A histidine on one strand of the target lay near the middle of the binding site, with a cluster of arginines to one side and a helix bearing leucine, valine and lysine to the other. The target was a GIY-YIG nuclease family protein from Thalassorhabdomicrobium marinisediminis, and the binder was a helical minibinder of 85 residues. All structures and binding outcomes here were computed, with no affinity measurements behind them.

Target sequence: MGRGARIYLFRIELVDRPVLKLGHSSDPERRLLQQLGPAARDTGEVLRAIDMKTGHAALVAEKRAHRTMRTEHPEWVVPPEEFAGQINTKSEIYEIEALEFLLSLMDEIEAEARKDTTSDPEEPDLEPD

Starting binder: SFLIAQLAAIDDIYDTYEFLYENFDELIKEMSIREIYNMIKRQHPGVDPAELRGYLKELAKDMPGGKEEAILKALDELEAEEAAQ

Folding the sequences together gives this model.
């Protein structure tokens, strides 16, 4: 039923510090609860979500963002042992210091997605097709 | 089998895509790509098969050795089989 995937950014409170998760889902709020489990549901929030046309487009964009983080900012990649047992994921967790950079990557992803649709986004009244 | 049960419980195709992304390397040890594809189509009858195949092909790029080629071949065979039906 969900229409189009969204790329999301979560803020999650680990026992010792806040961290960020970048991923994709059609329902980021529901996904956040799945990642945290019922006992920890209050420790997370969705900071941002952007719409993608397809799940494939979302996956490609997300993988590219993770590659950028590993290449340009490996210091912000949180090792799995630091969140194991607190978040149901294997990777994709970043230090809170990455927030501005991740938001800028999401802006770029959103802008690229809009370029694919801007050839006919708004038709003038004088050009019906 | 625990992964299989978790996959079977997901009712939204985009949550299924994220589950696949996070667990593909372990799931493929328990299920063939054909089994995964067919299960998802049964769970989500409205899914676009071309989109699903594209998503699985993208996941296959992260597989080691010749597993990518084997998965791509199997997905192309599934497409051809469905076109013949």
């Amino acid at each position: 039923m969900g229409r189009g995937a969204r790329i999301y950014l979560f803020r999650i409170e680990l026992v010792d510090r806040p961290v960020l998760k970048l991923g994709h889902s059609s329902d980021p709020e529901r996904r956040l609860l799945q990642q945290l489990g019922p006992a920890a549901r209050d420790t997370g929030e969705v900071l941002r979500a952007i719409d993608m046309k397809t799940g494939h487009a979302a996956l490609v964009a997300e993988k590219r963002a993770h590659r950028t983080m590993r290449t340009e900012h490996p210091e912000w990649v949180v090792p799995p042992e630091e969140f194991a047992g607190q978040i149901n994921t294997k990777s994709e967790i970043y230090e809170i210091e990455a927030l501005e950079f991740l938001l800028s990557l999401m802006d770029e992803i959103e802008a690229e997605a809009r370029k694919d649709t801007t050839s006919d986004p708004e038709e003038p009244d004088l050009e019906p097709d | 089998s625990f992964l299989i049960a978790q996959l079977a419980a997901i009712d939204d195709i985009y949550d299924t895509y994220e589950f696949l992304y996070e667990n593909f390397d372990e799931l493929i040890k328990e299920m063939s790509i054909r089994e995964i594809y067919n299960m998802i189509k049964r769970q989500h009858p409205g899914v676009d098969p071309a989109e699903l195949r594209g998503y699985l092909k993208e996941l296959a790029k992260d597989m080691p050795g010749g597993k990518e080629e084997a998965i791509l071949k199997a997905l192309d065979e599934l497409e051809a089989e469905e076109a013949a039906q």

That histidine was the target's His24. The binder initially approached it with helices 2 and 4, which also brought acidic side chains to the target's Arg31 and Lys63. Each candidate was compared with the parent, the best design up to that point.

## Candidate 1: Glu26

Glu26→Asp left predicted binding essentially unchanged. The glutamate, in binder helix 2, had only grazed the target's Lys90, and the shorter aspartate made no lasting contact. There seemed little to lose here, and the starting design remained the parent.

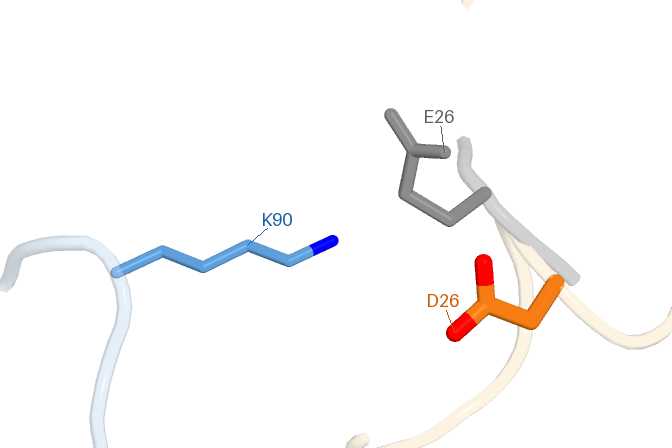
Glu26→Asp near Lys90, with the old side chain in gray, the new one in orange and target residues in blue. Here and below, any dashes link polar atoms that lie close in one sampled model; the text follows the consensus of the predictions, so the two can differ.

## Candidate 2: Glu51

With Glu51→Lys, predicted binding was weaker. Glu51, in helix 4, had hydrogen-bonded to the backbone of the target's Gly55. The mutant could not be placed reliably, but lysine cannot accept a hydrogen bond as a carboxylate does, which may explain the loss.

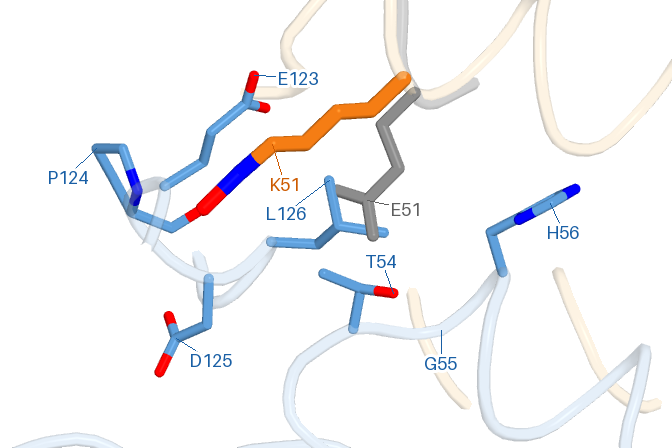
Glu51→Lys with the target's Thr54, Gly55 and His56.

## Candidate 3: Asp11 and Glu51

Asp11→Glu/Glu51→Ala was computed to be unfavorable. The binder's loop residue Asp11 had only brushed the target's Arg30, while alanine at 51 removed the group that bonded to the target's Gly55. That second change is the likelier cause, though the mutations were not separated and the pose was uncertain.

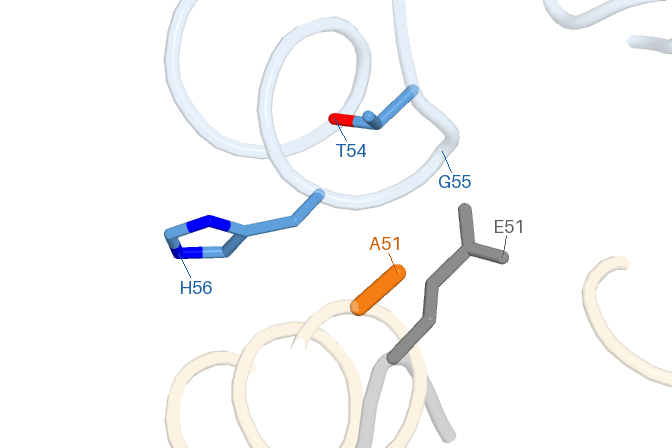
Glu51→Ala beside the target's Thr54, Gly55 and His56.

## Candidate 4: Glu18

Glu18→Gly gave a predicted loss. From helix 2, Glu18 had rested against the target's His24 and Arg31 and formed a salt bridge with the arginine. No dependable pose emerged, but glycine offers no side chain for these contacts and can also loosen a helix.

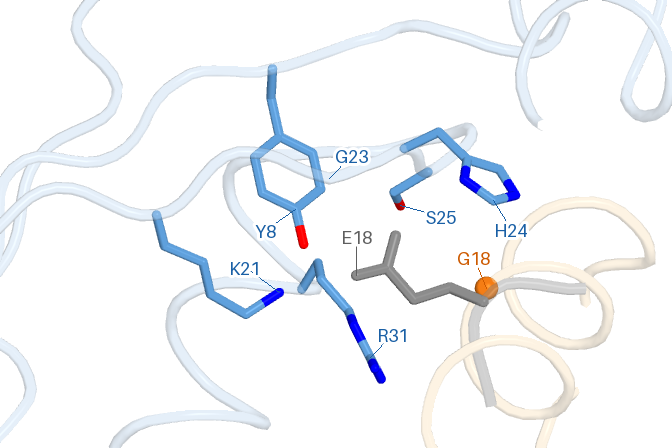
Glu18→Gly with the target's His24, Ser25 and Arg31.

## Candidate 5: Glu22

Glu22→Trp made no appreciable difference to predicted binding and was not kept. Glu22, in helix 2, had formed salt bridges with the target's Lys21 and Arg31 and a hydrogen bond with its Gln35. The tryptophan's placement was unresolved, so the contacts do not explain why losing the acid was tolerated.

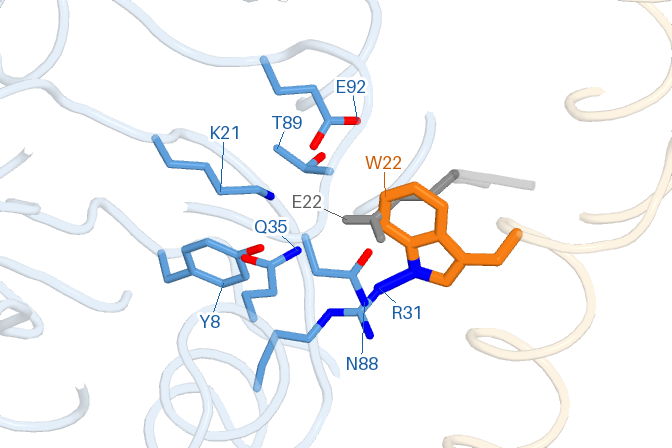
Glu22→Trp near the target's Lys21, Arg31 and Gln35.

## Candidate 6: Glu22 and Glu58

The double mutant Glu22→Arg/Glu58→Gln was a poorer predicted binder. Arginine put a positive charge where Glu22 had paired with basic target residues. Glutamine neutralized Glu58, which had reached from helix 4 to a salt bridge with the target's Lys63. Either could have hurt, and the model was too uncertain to say which.

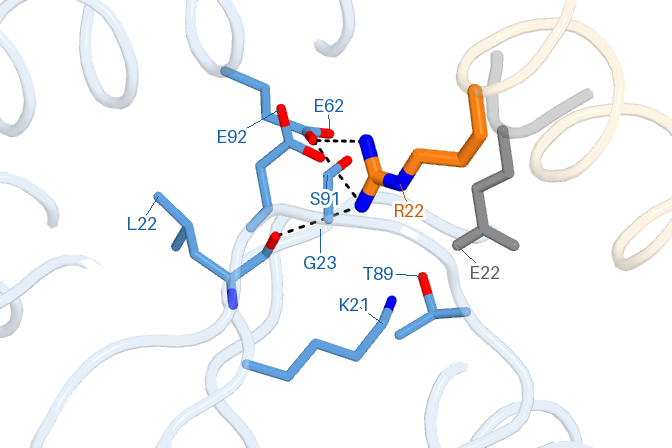
Glu22→Arg with the target's Lys21, Glu62 and Glu92.

## Candidate 7: Glu51 and Tyr55

Predicted binding weakened with Glu51→Leu/Tyr55→Leu. Tyr55, in helix 4, had hydrogen-bonded to the target's His24 while lying against its Gly55 and Leu59. Leucine side chains could replace neither that bond nor the one from the binder's Glu51. This suggests a need for polar groups, although no reliable pose confirmed it.

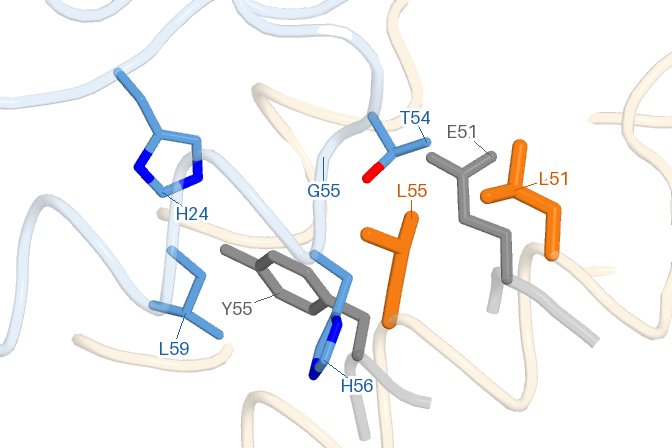
Glu51→Leu/Tyr55→Leu laid onto the earlier design's pose, with the target's His24, Gly55 and Leu59.

## Candidate 8: Asp62

Asp62→Tyr was computed to be unfavorable. The aspartate, in helix 4, had formed a salt bridge with the target's Lys63. The mutant's binding mode was unclear, but a bulky neutral ring would be expected to forfeit that charge pairing.

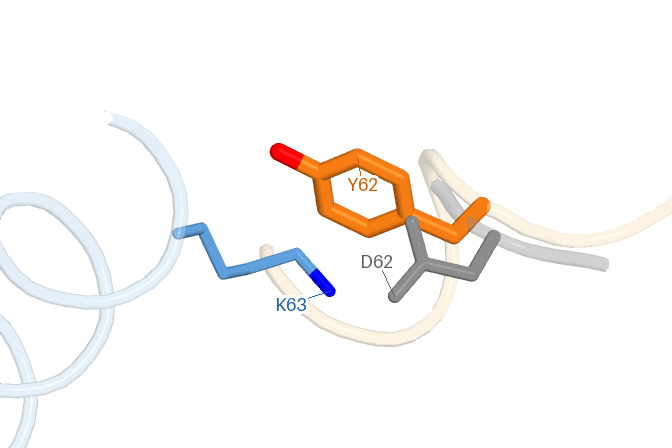
Asp62→Tyr beside the target's Lys63.

## Candidate 9: Glu18

Glu18→Arg produced a predicted loss. It placed a long, positive side chain where the glutamate had paired with the target's Arg31. Repulsion or crowding is plausible, though the complex was not modelled with confidence.

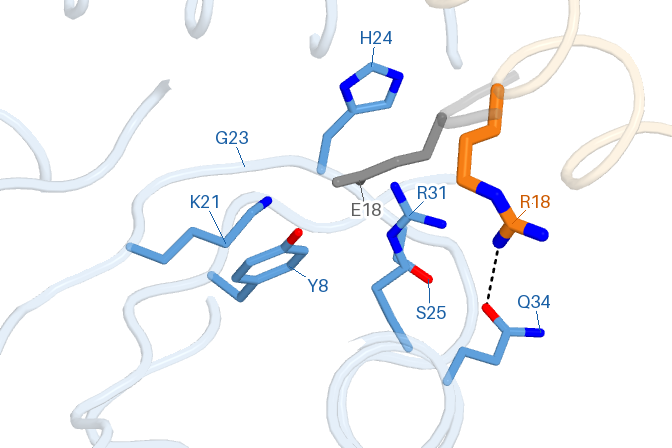
Glu18→Arg with the target's His24, Arg31 and Gln34.

## Candidate 10: Tyr14

After Tyr14→Leu, predicted binding was about level, and the parent stayed. The tyrosine, in helix 2, had leaned on the target's Arg3, Gly4 and Ser26. Leucine's contacts could not be established, but the result hinted that the ring contributed little.

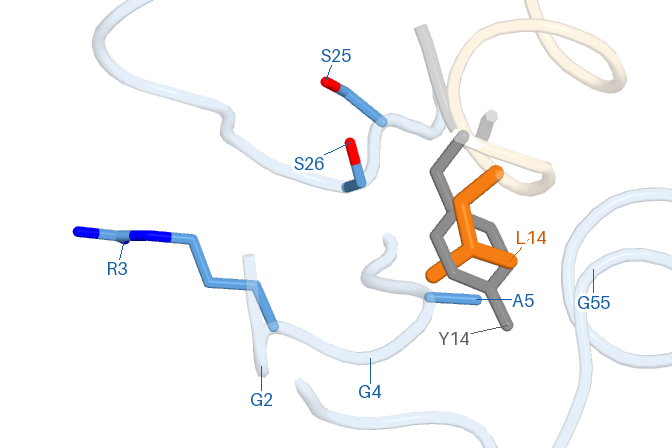
Tyr14→Leu near the target's Arg3, Gly4 and Ser26.

## Candidate 11: Glu51

Glu51→Asp brought a large predicted gain and became the parent. The glutamate had bonded only to the backbone of the target's Gly55. Aspartate kept that bond, added one to the His56 backbone, and both touched and hydrogen-bonded to Thr54.

These target residues lie where a loop enters a helix. Backbone NH groups in a helix's first turn lack their usual partners, so a carboxylate suits them well. The shorter acid probably held its charge in a better position to cap this turn, something lysine, alanine and leucine could not do.

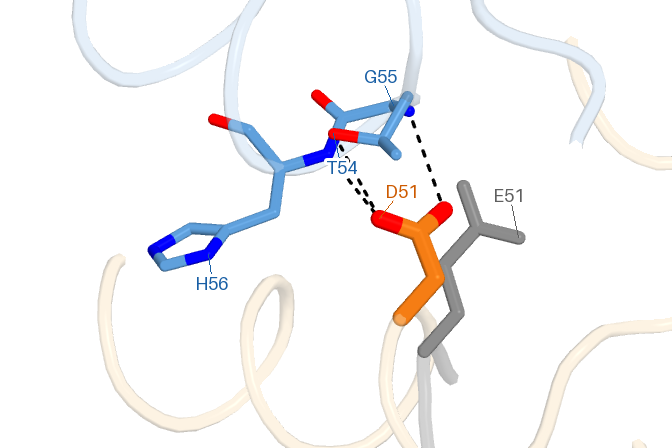
Glu51→Asp with the target's Thr54, Gly55 and His56.

## Candidate 12: Glu18

Predicted binding was stronger with Glu18→Asn, which was carried forward. In the current parent, Glu18 had hydrogen-bonded to the target's Tyr8 and formed salt bridges with its Lys21 and Arg31. Asparagine gave these up, stayed against Arg31 and hydrogen-bonded to the backbone of His24.

A negative charge was therefore not required. A short amide able to meet the strand's backbone apparently fitted better, consistent with the losses for glycine and arginine.

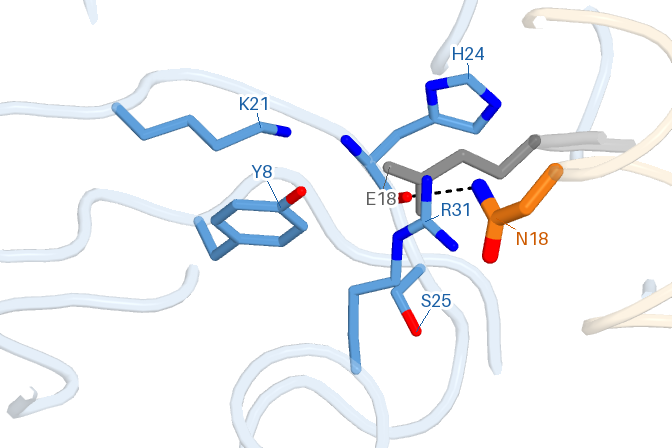
Glu18→Asn with the target's Tyr8, Lys21, His24 and Arg31.

## Candidate 13: Tyr21

Tyr21→Lys was computed to be favorable and became the next parent. From helix 2, the tyrosine had lain against the target's His24, Leu59 and Glu92 and hydrogen-bonded to its Glu62 and Glu92. Lysine retained the Leu59 contact and formed salt bridges with both glutamates. Its hydrocarbon stem and charged tip probably suited this mixed patch.

Elsewhere, the binder's Asp12 gained a hydrogen bond to the target's Ser26, and its Tyr14 met the target's Gly55. These may also have helped.

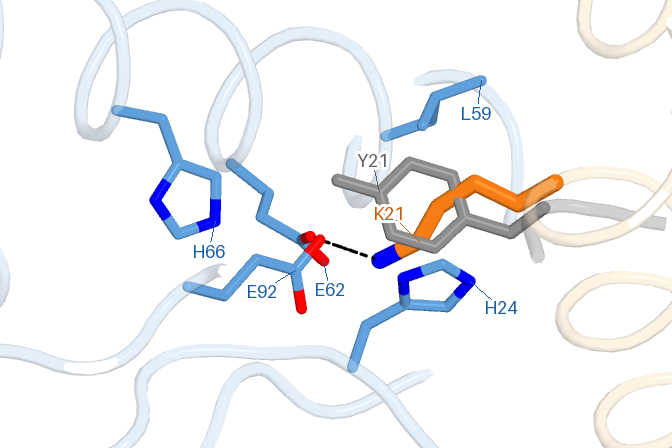
Tyr21→Lys with the target's His24, Leu59, Glu62 and Glu92.

## Candidate 14: Ile13

Ile13→Val was neutral for predicted binding and was not adopted. Neither side chain at this helix 2 position held a persistent contact with the target.

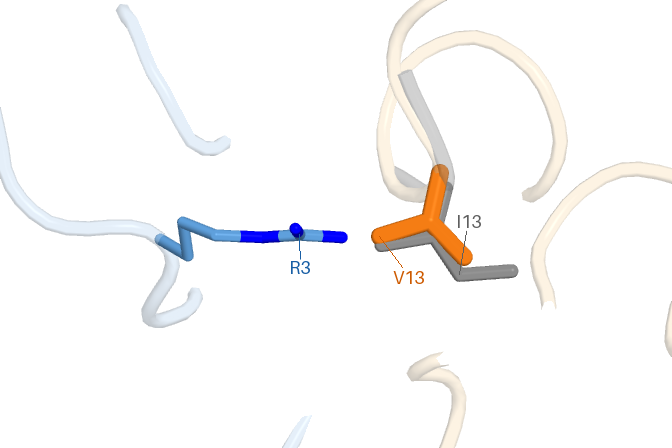
Ile13→Val near the target's Arg3.

## Candidate 15: Asp15 and Glu58

With Asp15→Ser/Glu58→Met, predicted binding was far weaker. Asp15, in helix 2, had formed a salt bridge with the target's Arg30. Glu58 had lain along the target's Leu59 and Val60 and paired with its Lys63. Removing both acids plausibly released both helices, but no trustworthy pose was obtained, and neither mutation was tested alone.

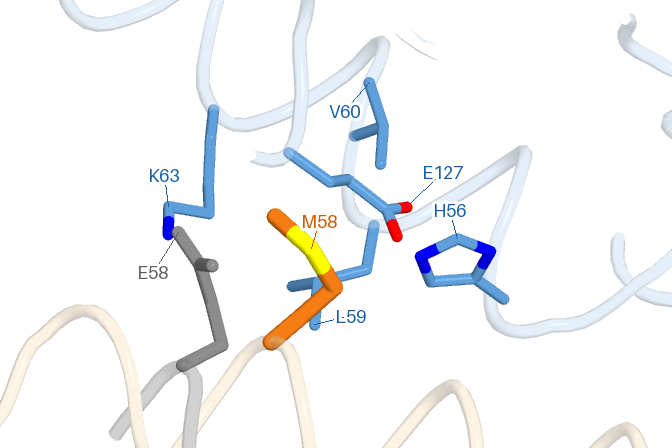
Glu58→Met with the target's His56, Leu59, Val60 and Lys63.

## Candidate 16: Tyr14 and Glu22

Tyr14→Gly/Glu22→Asp was a better predicted binder, and both mutations were kept. Tyr14 had touched the target's Gly4, Ala5, Ser26 and Gly55, whereas glycine only skimmed Ser26. Asp22 preserved the salt bridge to the target's Arg31 but lacked Glu22's backbone hydrogen bond with Lys90.

These lost contacts do not explain the gain. Smaller residues may have let helix 2 settle more comfortably, but neither mutation can be credited alone.

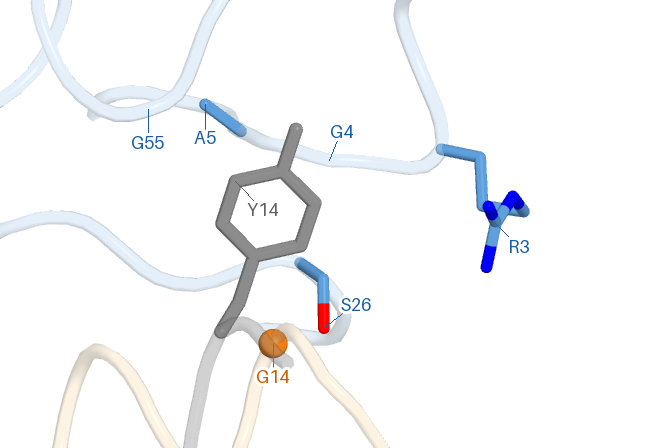
Tyr14→Gly with the target's Gly4, Ala5, Ser26 and Gly55.

## Candidate 17: Tyr55

Tyr55→Trp caused a large predicted loss. The tyrosine had hydrogen-bonded to the target's His24 and nestled against His24, Gly55 and Leu59. Tryptophan kept only the Leu59 contact, and the binder adopted a different pose. The larger ring, lacking the hydroxyl, probably could not occupy the same niche.

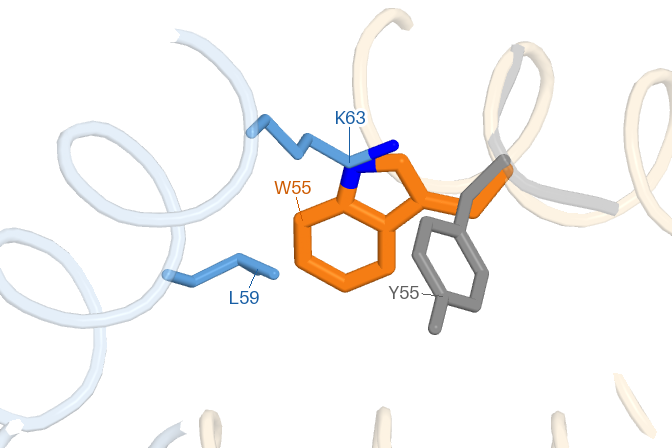
Tyr55→Trp with the old binder laid onto the new pose, showing the target's Leu59 and Lys63.

## Candidate 18: Ile13 and Gln43

Predicted binding held steady with Ile13→Val/Gln43→Arg, so the parent was retained. A glancing contact between Ile13 and the target's Arg3 gave way to valine resting on its Met1. Position 43, in helix 3, did not engage the target with either side chain.

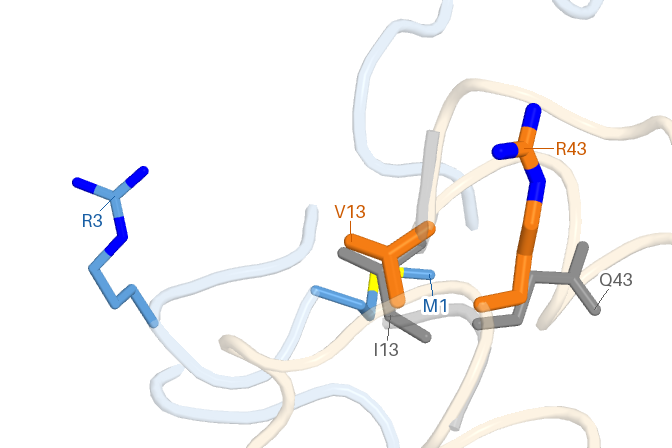
Ile13→Val/Gln43→Arg, with the target's Met1 and Arg3.

## Candidate 19: Ala74

Ala74→Thr yielded no clear predicted gain or loss and was set aside. Neither residue at this helix 5 position made sustained contact with the target.

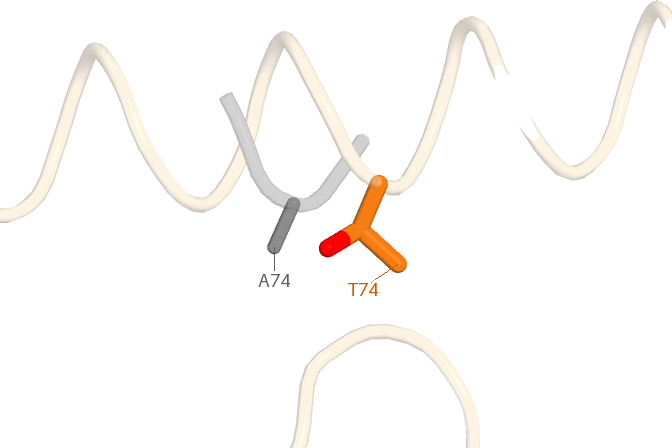
Ala74→Thr, with no target residue close enough to be drawn.

## The final design and the target's preferences

The best design was candidate 16, carrying Tyr14→Gly/Glu18→Asn/Tyr21→Lys/Glu22→Asp/Glu51→Asp. Its predicted binding was far stronger than the starting design's, and its interface was modelled with confidence.

Final binder: SFLIAQLAAIDDIGDTYNFLKDNFDELIKEMSIREIYNMIKRQHPGVDPADLRGYLKELAKDMPGGKEEAILKALDELEAEEAAQ

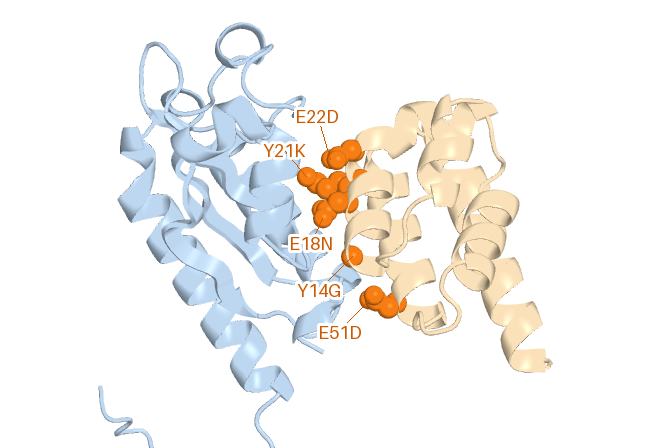
The final complex, with the target in pale blue, the binder in pale orange and side chains that differ from the start as orange spheres.

On binder helix 4, the predictions favored aspartate at 51, against the target's Thr54, Gly55 and His56, and tyrosine at 55, bonded to its His24. They also supported keeping acids at 58 and 62 for the target's Lys63, although 58 was only changed alongside other mutations. The target's Leu59 provided a nonpolar contact for the binder's Lys21, Tyr55, Glu58 and Leu59.

On helix 2, the predictions favored a short amide at 18 for the target's strand at His24 and Ser25, and lysine at 21 for its Glu62 and Glu92. The binder's Asp12 and Asp15 paired with the target's Arg30, and Asp22 with Arg31, though their individual worth was not established. Position 14 did not need a ring, and the changes tried at 13, 26, 43 and 74 mattered little.

The predictions argued against lysine at 51, glycine or arginine at 18, tryptophan at 55, tyrosine at 62, and removing the acids at 15 and 58 together. Overall, they favored short polar side chains that meet the target's exposed backbone, supported by a snug tyrosine and charges matched to each local patch.